# Side-chain edits in a minibinder for ribosomal protein uS17

The target is uS17, a protein of the small ribosomal subunit of Thermus thermophilus. Its site spans strands, loops and a helix, with many lysines and arginines among exposed rings.

Target sequence: PKKVLTGVVVSDKMQKTVTVLVERQFPHPLYGKVIKRSKKYLAHDPEEKYKLGDVVEIIESRPISKRKRFRVLRLVESGRMDLVEKYLIRRQNYESLSKRGGKA

The starting binder, a helical design of 94 residues: SPEEDRRIMRLAEEKVRAVLRGVREGDDEAIRRTIREIIEEFSEEAMATFLDELGRRSKEAVITLLKIAPEFPDDEKGDQLLDWAIEVADELNQ

Predicted structure:
């Protein structure tokens, strides 16, 4: 059975492709607590109809390219720019640290 | 399964110890080698466990990974490790 995942579109800059951020959950092998980690997936959007802030379902497909193994299945919700902004701010903060070499 | 869980913990602990040793000794090359091994060999579960365990033991070590992140392989697994290390660092600041 093909894997279906739900996440928010955090980038629509690529042609016929959206980047979808999906929260993954991994039970800790010793403590059993849930480790939550967000993973980016490239998903095929041949009609270019999905935009930043759209919450979509993506489904596993035959690889369209080396990194693109999903396609957008359907729209769940739109307008979740709060989730997009949270991701972008987090990334920007740590990219700034890396660029400066960690100088305080 | 319990066998897989024990294997994941063993793998994660081994790499955590290697990174902590590299940080303590200032051995950036040992850290880089350990990170390459993780990117090449770990499942997603093992990678998530490694970062969670590293963060539990040393914020300094997580920050060190972020500083050497430009040297991570420019591929899907390297980008994933970077994103998840950022998430761990963010959680430690809360």
């Amino acid at each position: 059975p093909k894997k279906v995942l739900t996440g928010v579109v955090v980038s629509d800059k690529m042609q016929k492709t959206v980047t979808v951020l999906v929260e993954r959950q991994f039970p800790h092998p010793l403590y059993g607590k849930v480790i939550k980690r967000s993973k980016k997936y490239l998903a095929h959007d041949p009609e270019e109809k999905y935009k930043l802030g759209d919450v979509v379902e993506i489904i596993e497909s035959r690889p369209i390219s080396k990194r693109k193994r999903f396609r957008v299945l359907r729209l769940v919700e739109s307008g979740r720019m709060d989730l997009v902004e949270k991701y972008l701010i987090r990334r920007q903060n740590y990219e700034s640290l890396s660029k400066r070499g960690g100088k305080a | 399964s319990p066998e897989e869980d024990r294997r994941i913990m063993r793998l994660a602990e081994e790499k955590v110890r290697a990174v902590l040793r590299g940080v303590r000794e200032g051995d950036d090359e040992a850290i880089r080698r350990t990170i390459r091994e993780i990117i090449e060999e770990f499942s997603e579960e093992a990678m998530a466990t490694f970062l969670d365990e590293l963060g539990r033991r040393s914020k300094e070590a997580v920050i060190t990974l972020l500083k050497i992140a430009p040297e991570f392989p420019d591929d899907e697994k390297g980008d994933q490790l970077l994103d998840w290390a950022i998430e761990v660092a963010d959680e430690l600041n809360q």

All structures and binding outcomes here are computed, not measured. Each mutant is made from and compared with the baseline, the best design so far, and its edits are carried forward only where stated.

1. Would you expect L66H with E87W to destabilise the complex? Yes, it is likely destabilised severely. In the baseline, binder L66 rests on target Y94, while binder E87 hydrogen-bonds to target S38 and forms a salt bridge with R90. The mutant cannot be placed reliably on the target. Losing either the hydrophobic contact or the polar network could be responsible.

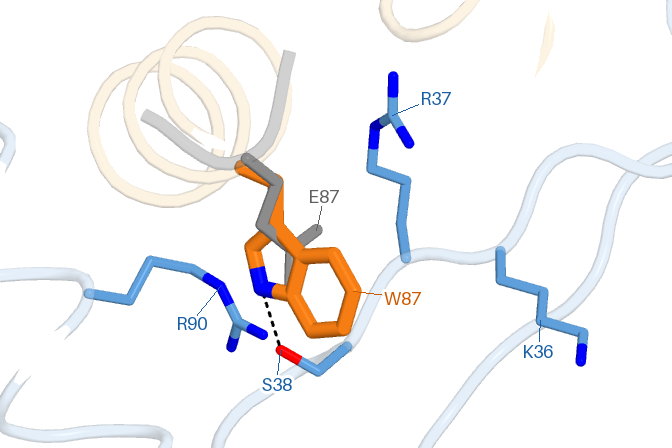
E87W, with the old side chain gray, the new one orange, and target K36, R37, S38 and R90 blue. Each close-up shows one of several predicted models, with close polar atoms joined by dashes; the text goes by what most predictions agree on, which may be fewer bonds.

2. Does D5V favour or disfavour binding? It is predicted to disfavour binding. Aspartate and valine both touch target P29 from the binder's first helix, so that contact does not explain the result. Removing a negative charge near so basic a target may contribute.

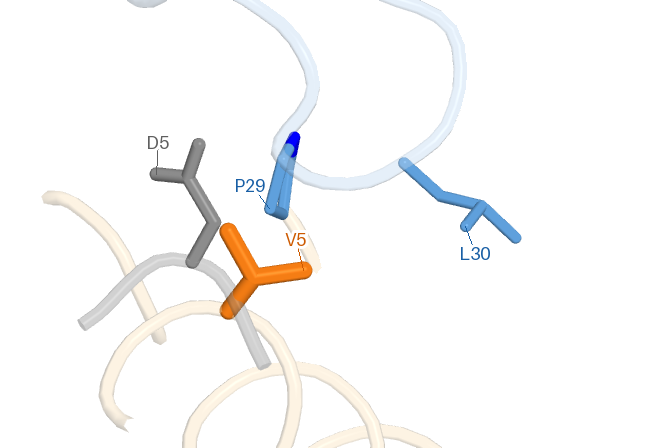
D5V beside target P29 and L30.

3. Does P70F with D79E leave affinity intact? Yes, predicted affinity is about the same. Binder P70 only grazes target S98, whereas phenylalanine lies against Y94, E95 and S98. Glutamate at binder position 79 keeps the salt bridges to target K40 and R91. The added contact brings no evident net benefit.

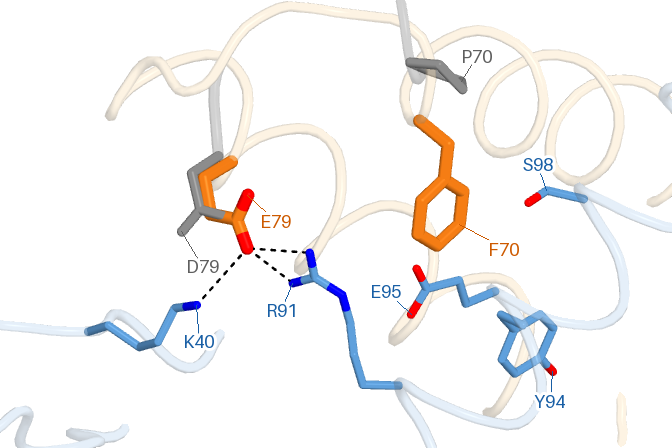
P70F and D79E with target K40, R91, Y94, E95 and S98.

4. Would I86W destabilise the complex? Yes, it likely would. Binder I86, in the fifth helix, sits against target R90 and Y94. Tryptophan instead contacts Y94 and S98, hydrogen-bonding to the former, while binder L66 loses target Y94 and binder D79 loses its salt bridges. The bulky ring may displace its neighbours.

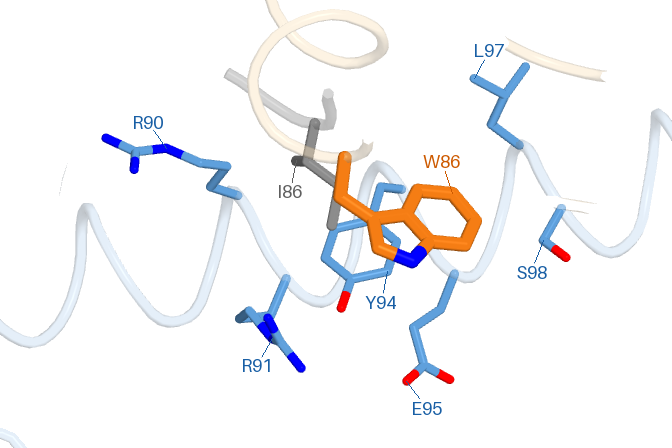
I86W among target R90, R91, Y94 and S98.

5. Is binding favoured or disfavoured by D52N with E53H? It is strongly disfavoured in the prediction. In the binder's third helix, N52 still touches target I35 but lacks the salt bridge that aspartate makes to K33. Binder H53 retains a hydrogen bond to target H28. Lost negative charge is a plausible cause, though neither edit is tested alone.

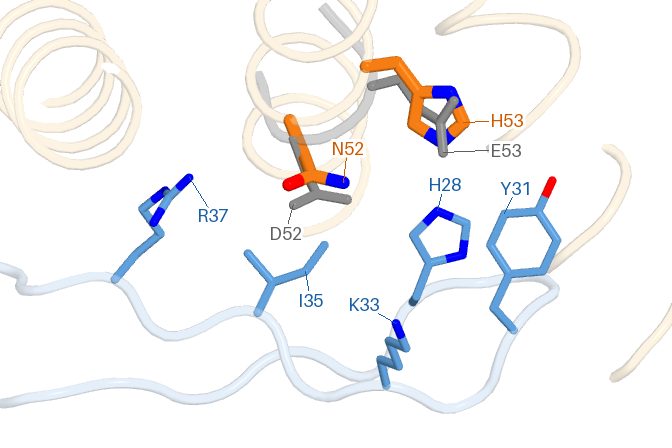
D52N and E53H near target H28, Y31, K33 and I35.

6. Does W84N leave affinity unchanged? No, predicted affinity rises slightly, and this mutant becomes the baseline. Asparagine, in the fifth helix, gives up tryptophan's contact with target F26 but still touches R37 and hydrogen-bonds to the S38 backbone. A small polar side chain seems sufficient beside this strand.

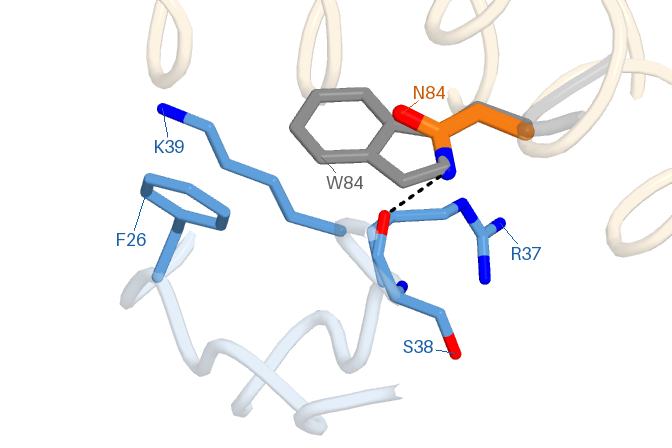
W84N with target F26, R37, S38 and K39.

7. Should E45Y destabilise the complex? No, stability likely stays the same. Binder E45 leans on target F26; tyrosine keeps that contact, reaches P29 and hydrogen-bonds to the P27 backbone. Meanwhile binder I8 and M9 lose target P29 and L30, respectively, so gains and losses may cancel.

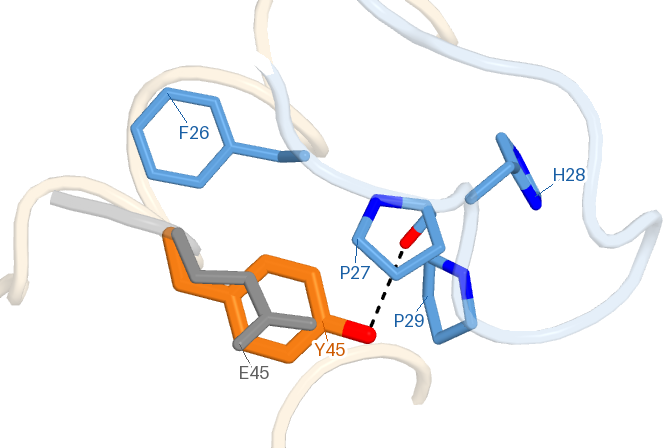
E45Y beside target F26, P27, H28 and P29.

8. Does E53L with K67E help or hinder binding? It is predicted to hinder binding. Binder E53 hydrogen-bonds to target H28, and binder K67 touches target G101; neither replacement holds a consistent contact. Leucine's inability to make that hydrogen bond may matter, but the charge reversal could also contribute.

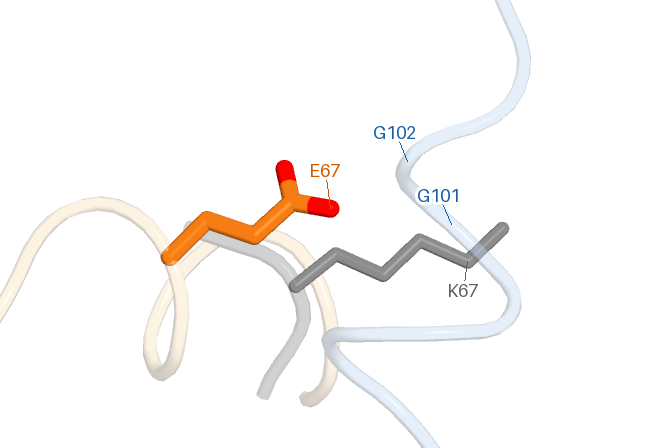
K67E near target G101 and G102.

9. Is affinity preserved after D5I with I63W? No, predicted affinity drops. Binder position 5 still touches target P29, and position 63 still touches target L97, although binder L66 loses L97. The result echoes D5V, another β-branched replacement for aspartate, but crowding by tryptophan is also possible.

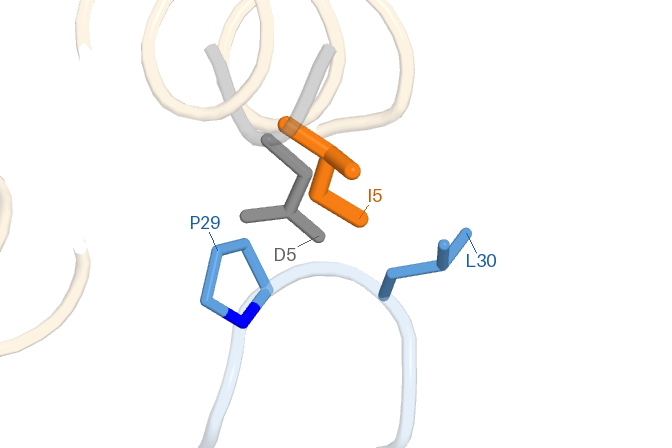
D5I beside target P29 and L30.

10. Would you expect L82V to weaken the complex? No, its stability is likely unchanged. Leucine and valine both reach target Y94 from the fifth helix, which suggests that a shorter hydrophobic side chain is adequate here.

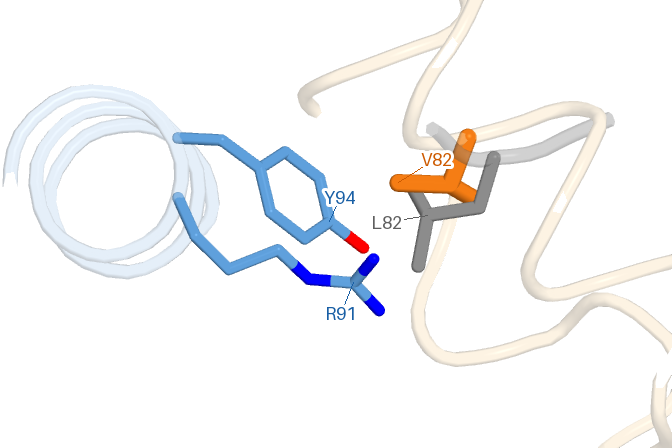
L82V with target R91 and Y94.

11. Does Q80E favour or disfavour binding? It is predicted to do neither. Binder Q80 lies against target K39, and glutamate adds salt bridges to R24 and K39. Binder E44 already pairs with both, and binder D79 loses its bridge to target R91, which may explain the lack of gain.

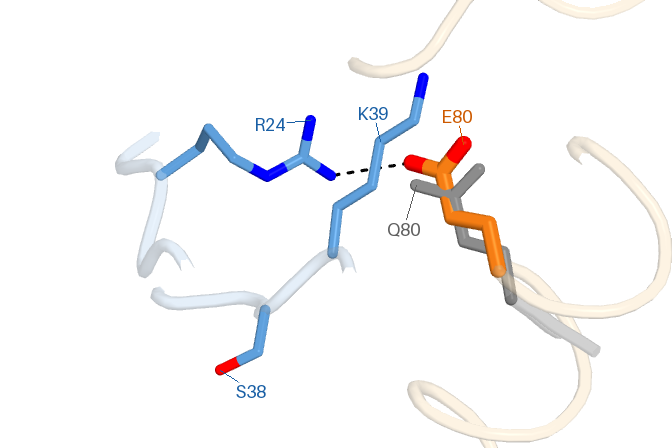
Q80E near target R24, S38 and K39.

12. Does D5L with L82F leave affinity intact? Yes, modelled affinity holds. Binder L5 keeps the contact with target P29, while binder F82 extends leucine's contact with target Y94 to R91 and E95. Either leucine suits position 5 better than valine does, or phenylalanine offsets its cost.

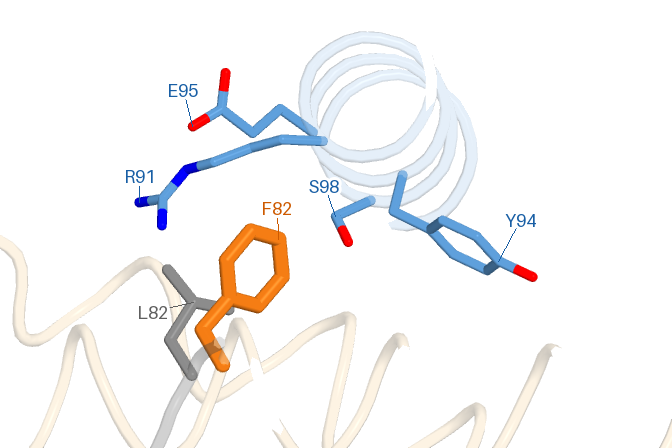
L82F among target R91, Y94, E95 and S98.

13. Would E87D destabilise the complex? Probably, though this prediction is uncertain. Aspartate preserves glutamate's hydrogen bonds to target S38 and its salt bridge to R90, while its packing shifts from S38 to R37. The contacts give no clear explanation; the shorter side chain may reach its partners with poorer geometry.

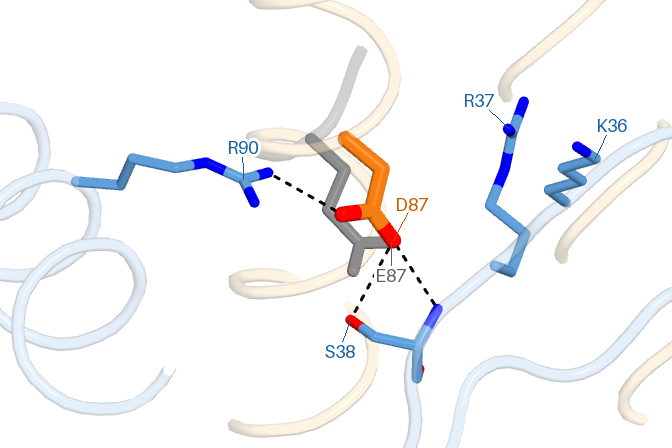
E87D with target K36, R37, S38 and R90.

14. Is binding favoured or disfavoured by P70Q with E76P? It is predicted to be favoured, and both edits enter the baseline. The old residues scarcely reach the target, whereas binder Q70 settles against target E95 and binder P76 against target R67. Removing a proline from the fourth helix and placing one early in the fifth may improve how they sit, but the contributions cannot be separated.

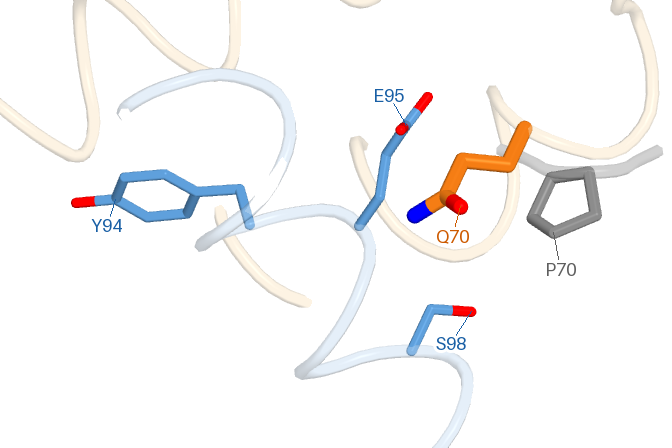
P70Q beside target Y94, E95 and S98.

15. Does E44D with L66I leave affinity where it is? No, computed affinity increases slightly, and both edits are kept. Binder D44 retains the salt bridges to target R24 and K39 and the contact with F26, while binder I66 stays on target Y94. Binder D90 gains a hydrogen bond to that tyrosine, so the pair may subtly refine the fit.

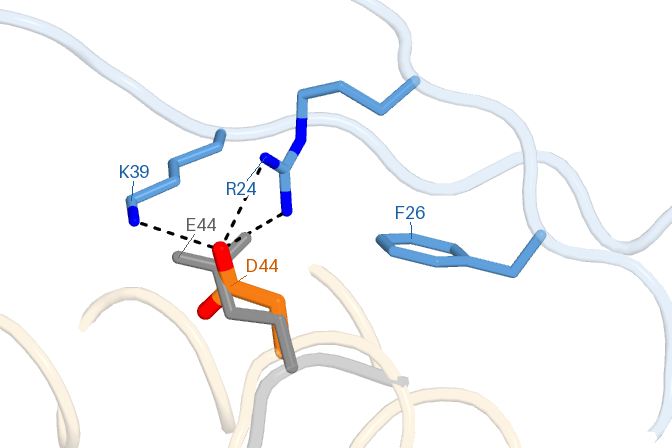
E44D with target R24, F26 and K39.

16. Should M9Q destabilise the complex? No, stability likely stays about level. Binder M9 covers target H28, P29 and L30, whereas glutamine touches only L30. Binder T49 and R56 pick up contacts with target H28, perhaps compensating.

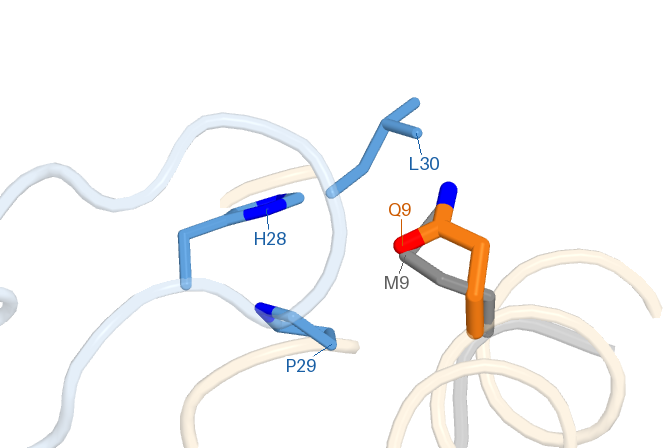
M9Q near target H28, P29 and L30.

17. Does D83A favour or disfavour binding? The prediction is that it does neither. Binder D83 forms salt bridges with target K40 and R91 and a hydrogen bond with Y87; alanine merely touches R91. Nearby binder D79 pairs with the same basic residues, which may make D83 dispensable.

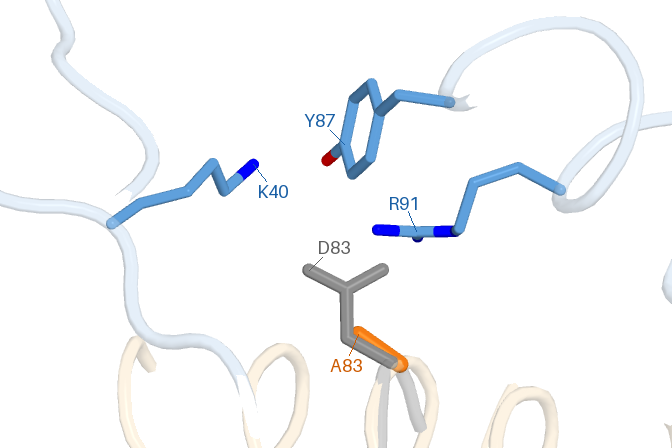
D83A with target K40, Y87 and R91.

The best design overall is mutant 15, which carries E44D, L66I, P70Q, E76P and W84N and is predicted to bind far better than the start.

Its sequence: SPEEDRRIMRLAEEKVRAVLRGVREGDDEAIRRTIREIIEEFSDEAMATFLDELGRRSKEAVITLIKIAQEFPDDPKGDQLLDNAIEVADELNQ

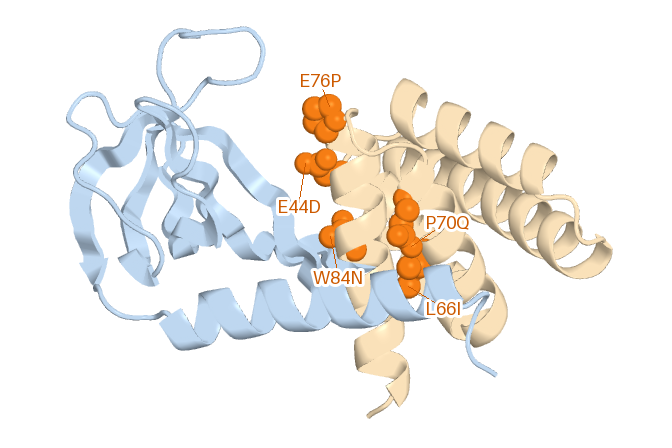
The final complex, with the target pale blue, the binder pale orange, and side chains that differ from the start as orange spheres.

The predictions favour a binder whose third and fifth helices bring acidic side chains to the target's basic and polar groups. Binder D44 meets target R24 and K39, binder D52 and E53 meet target K33 and H28, and an acid at binder position 79 meets target K40 and R91. Beside target S38, the binder does best with a small polar N84 and, probably, glutamate rather than aspartate at 87. Target Y94 suits medium-sized aliphatic residues at binder positions 66 and 86, and binder Q70 and P76 are favoured as a pair.

The predictions argue against valine at binder position 5, tryptophan at 86, and the pairs L66H with E87W, D52N with E53H, E53L with K67E, and D5I with I63W. Extra contacts alone are a poor guide: mutants with aromatic rings at binder positions 45, 70 or 82, or another acid at 80, gain local contacts without a predicted gain in binding.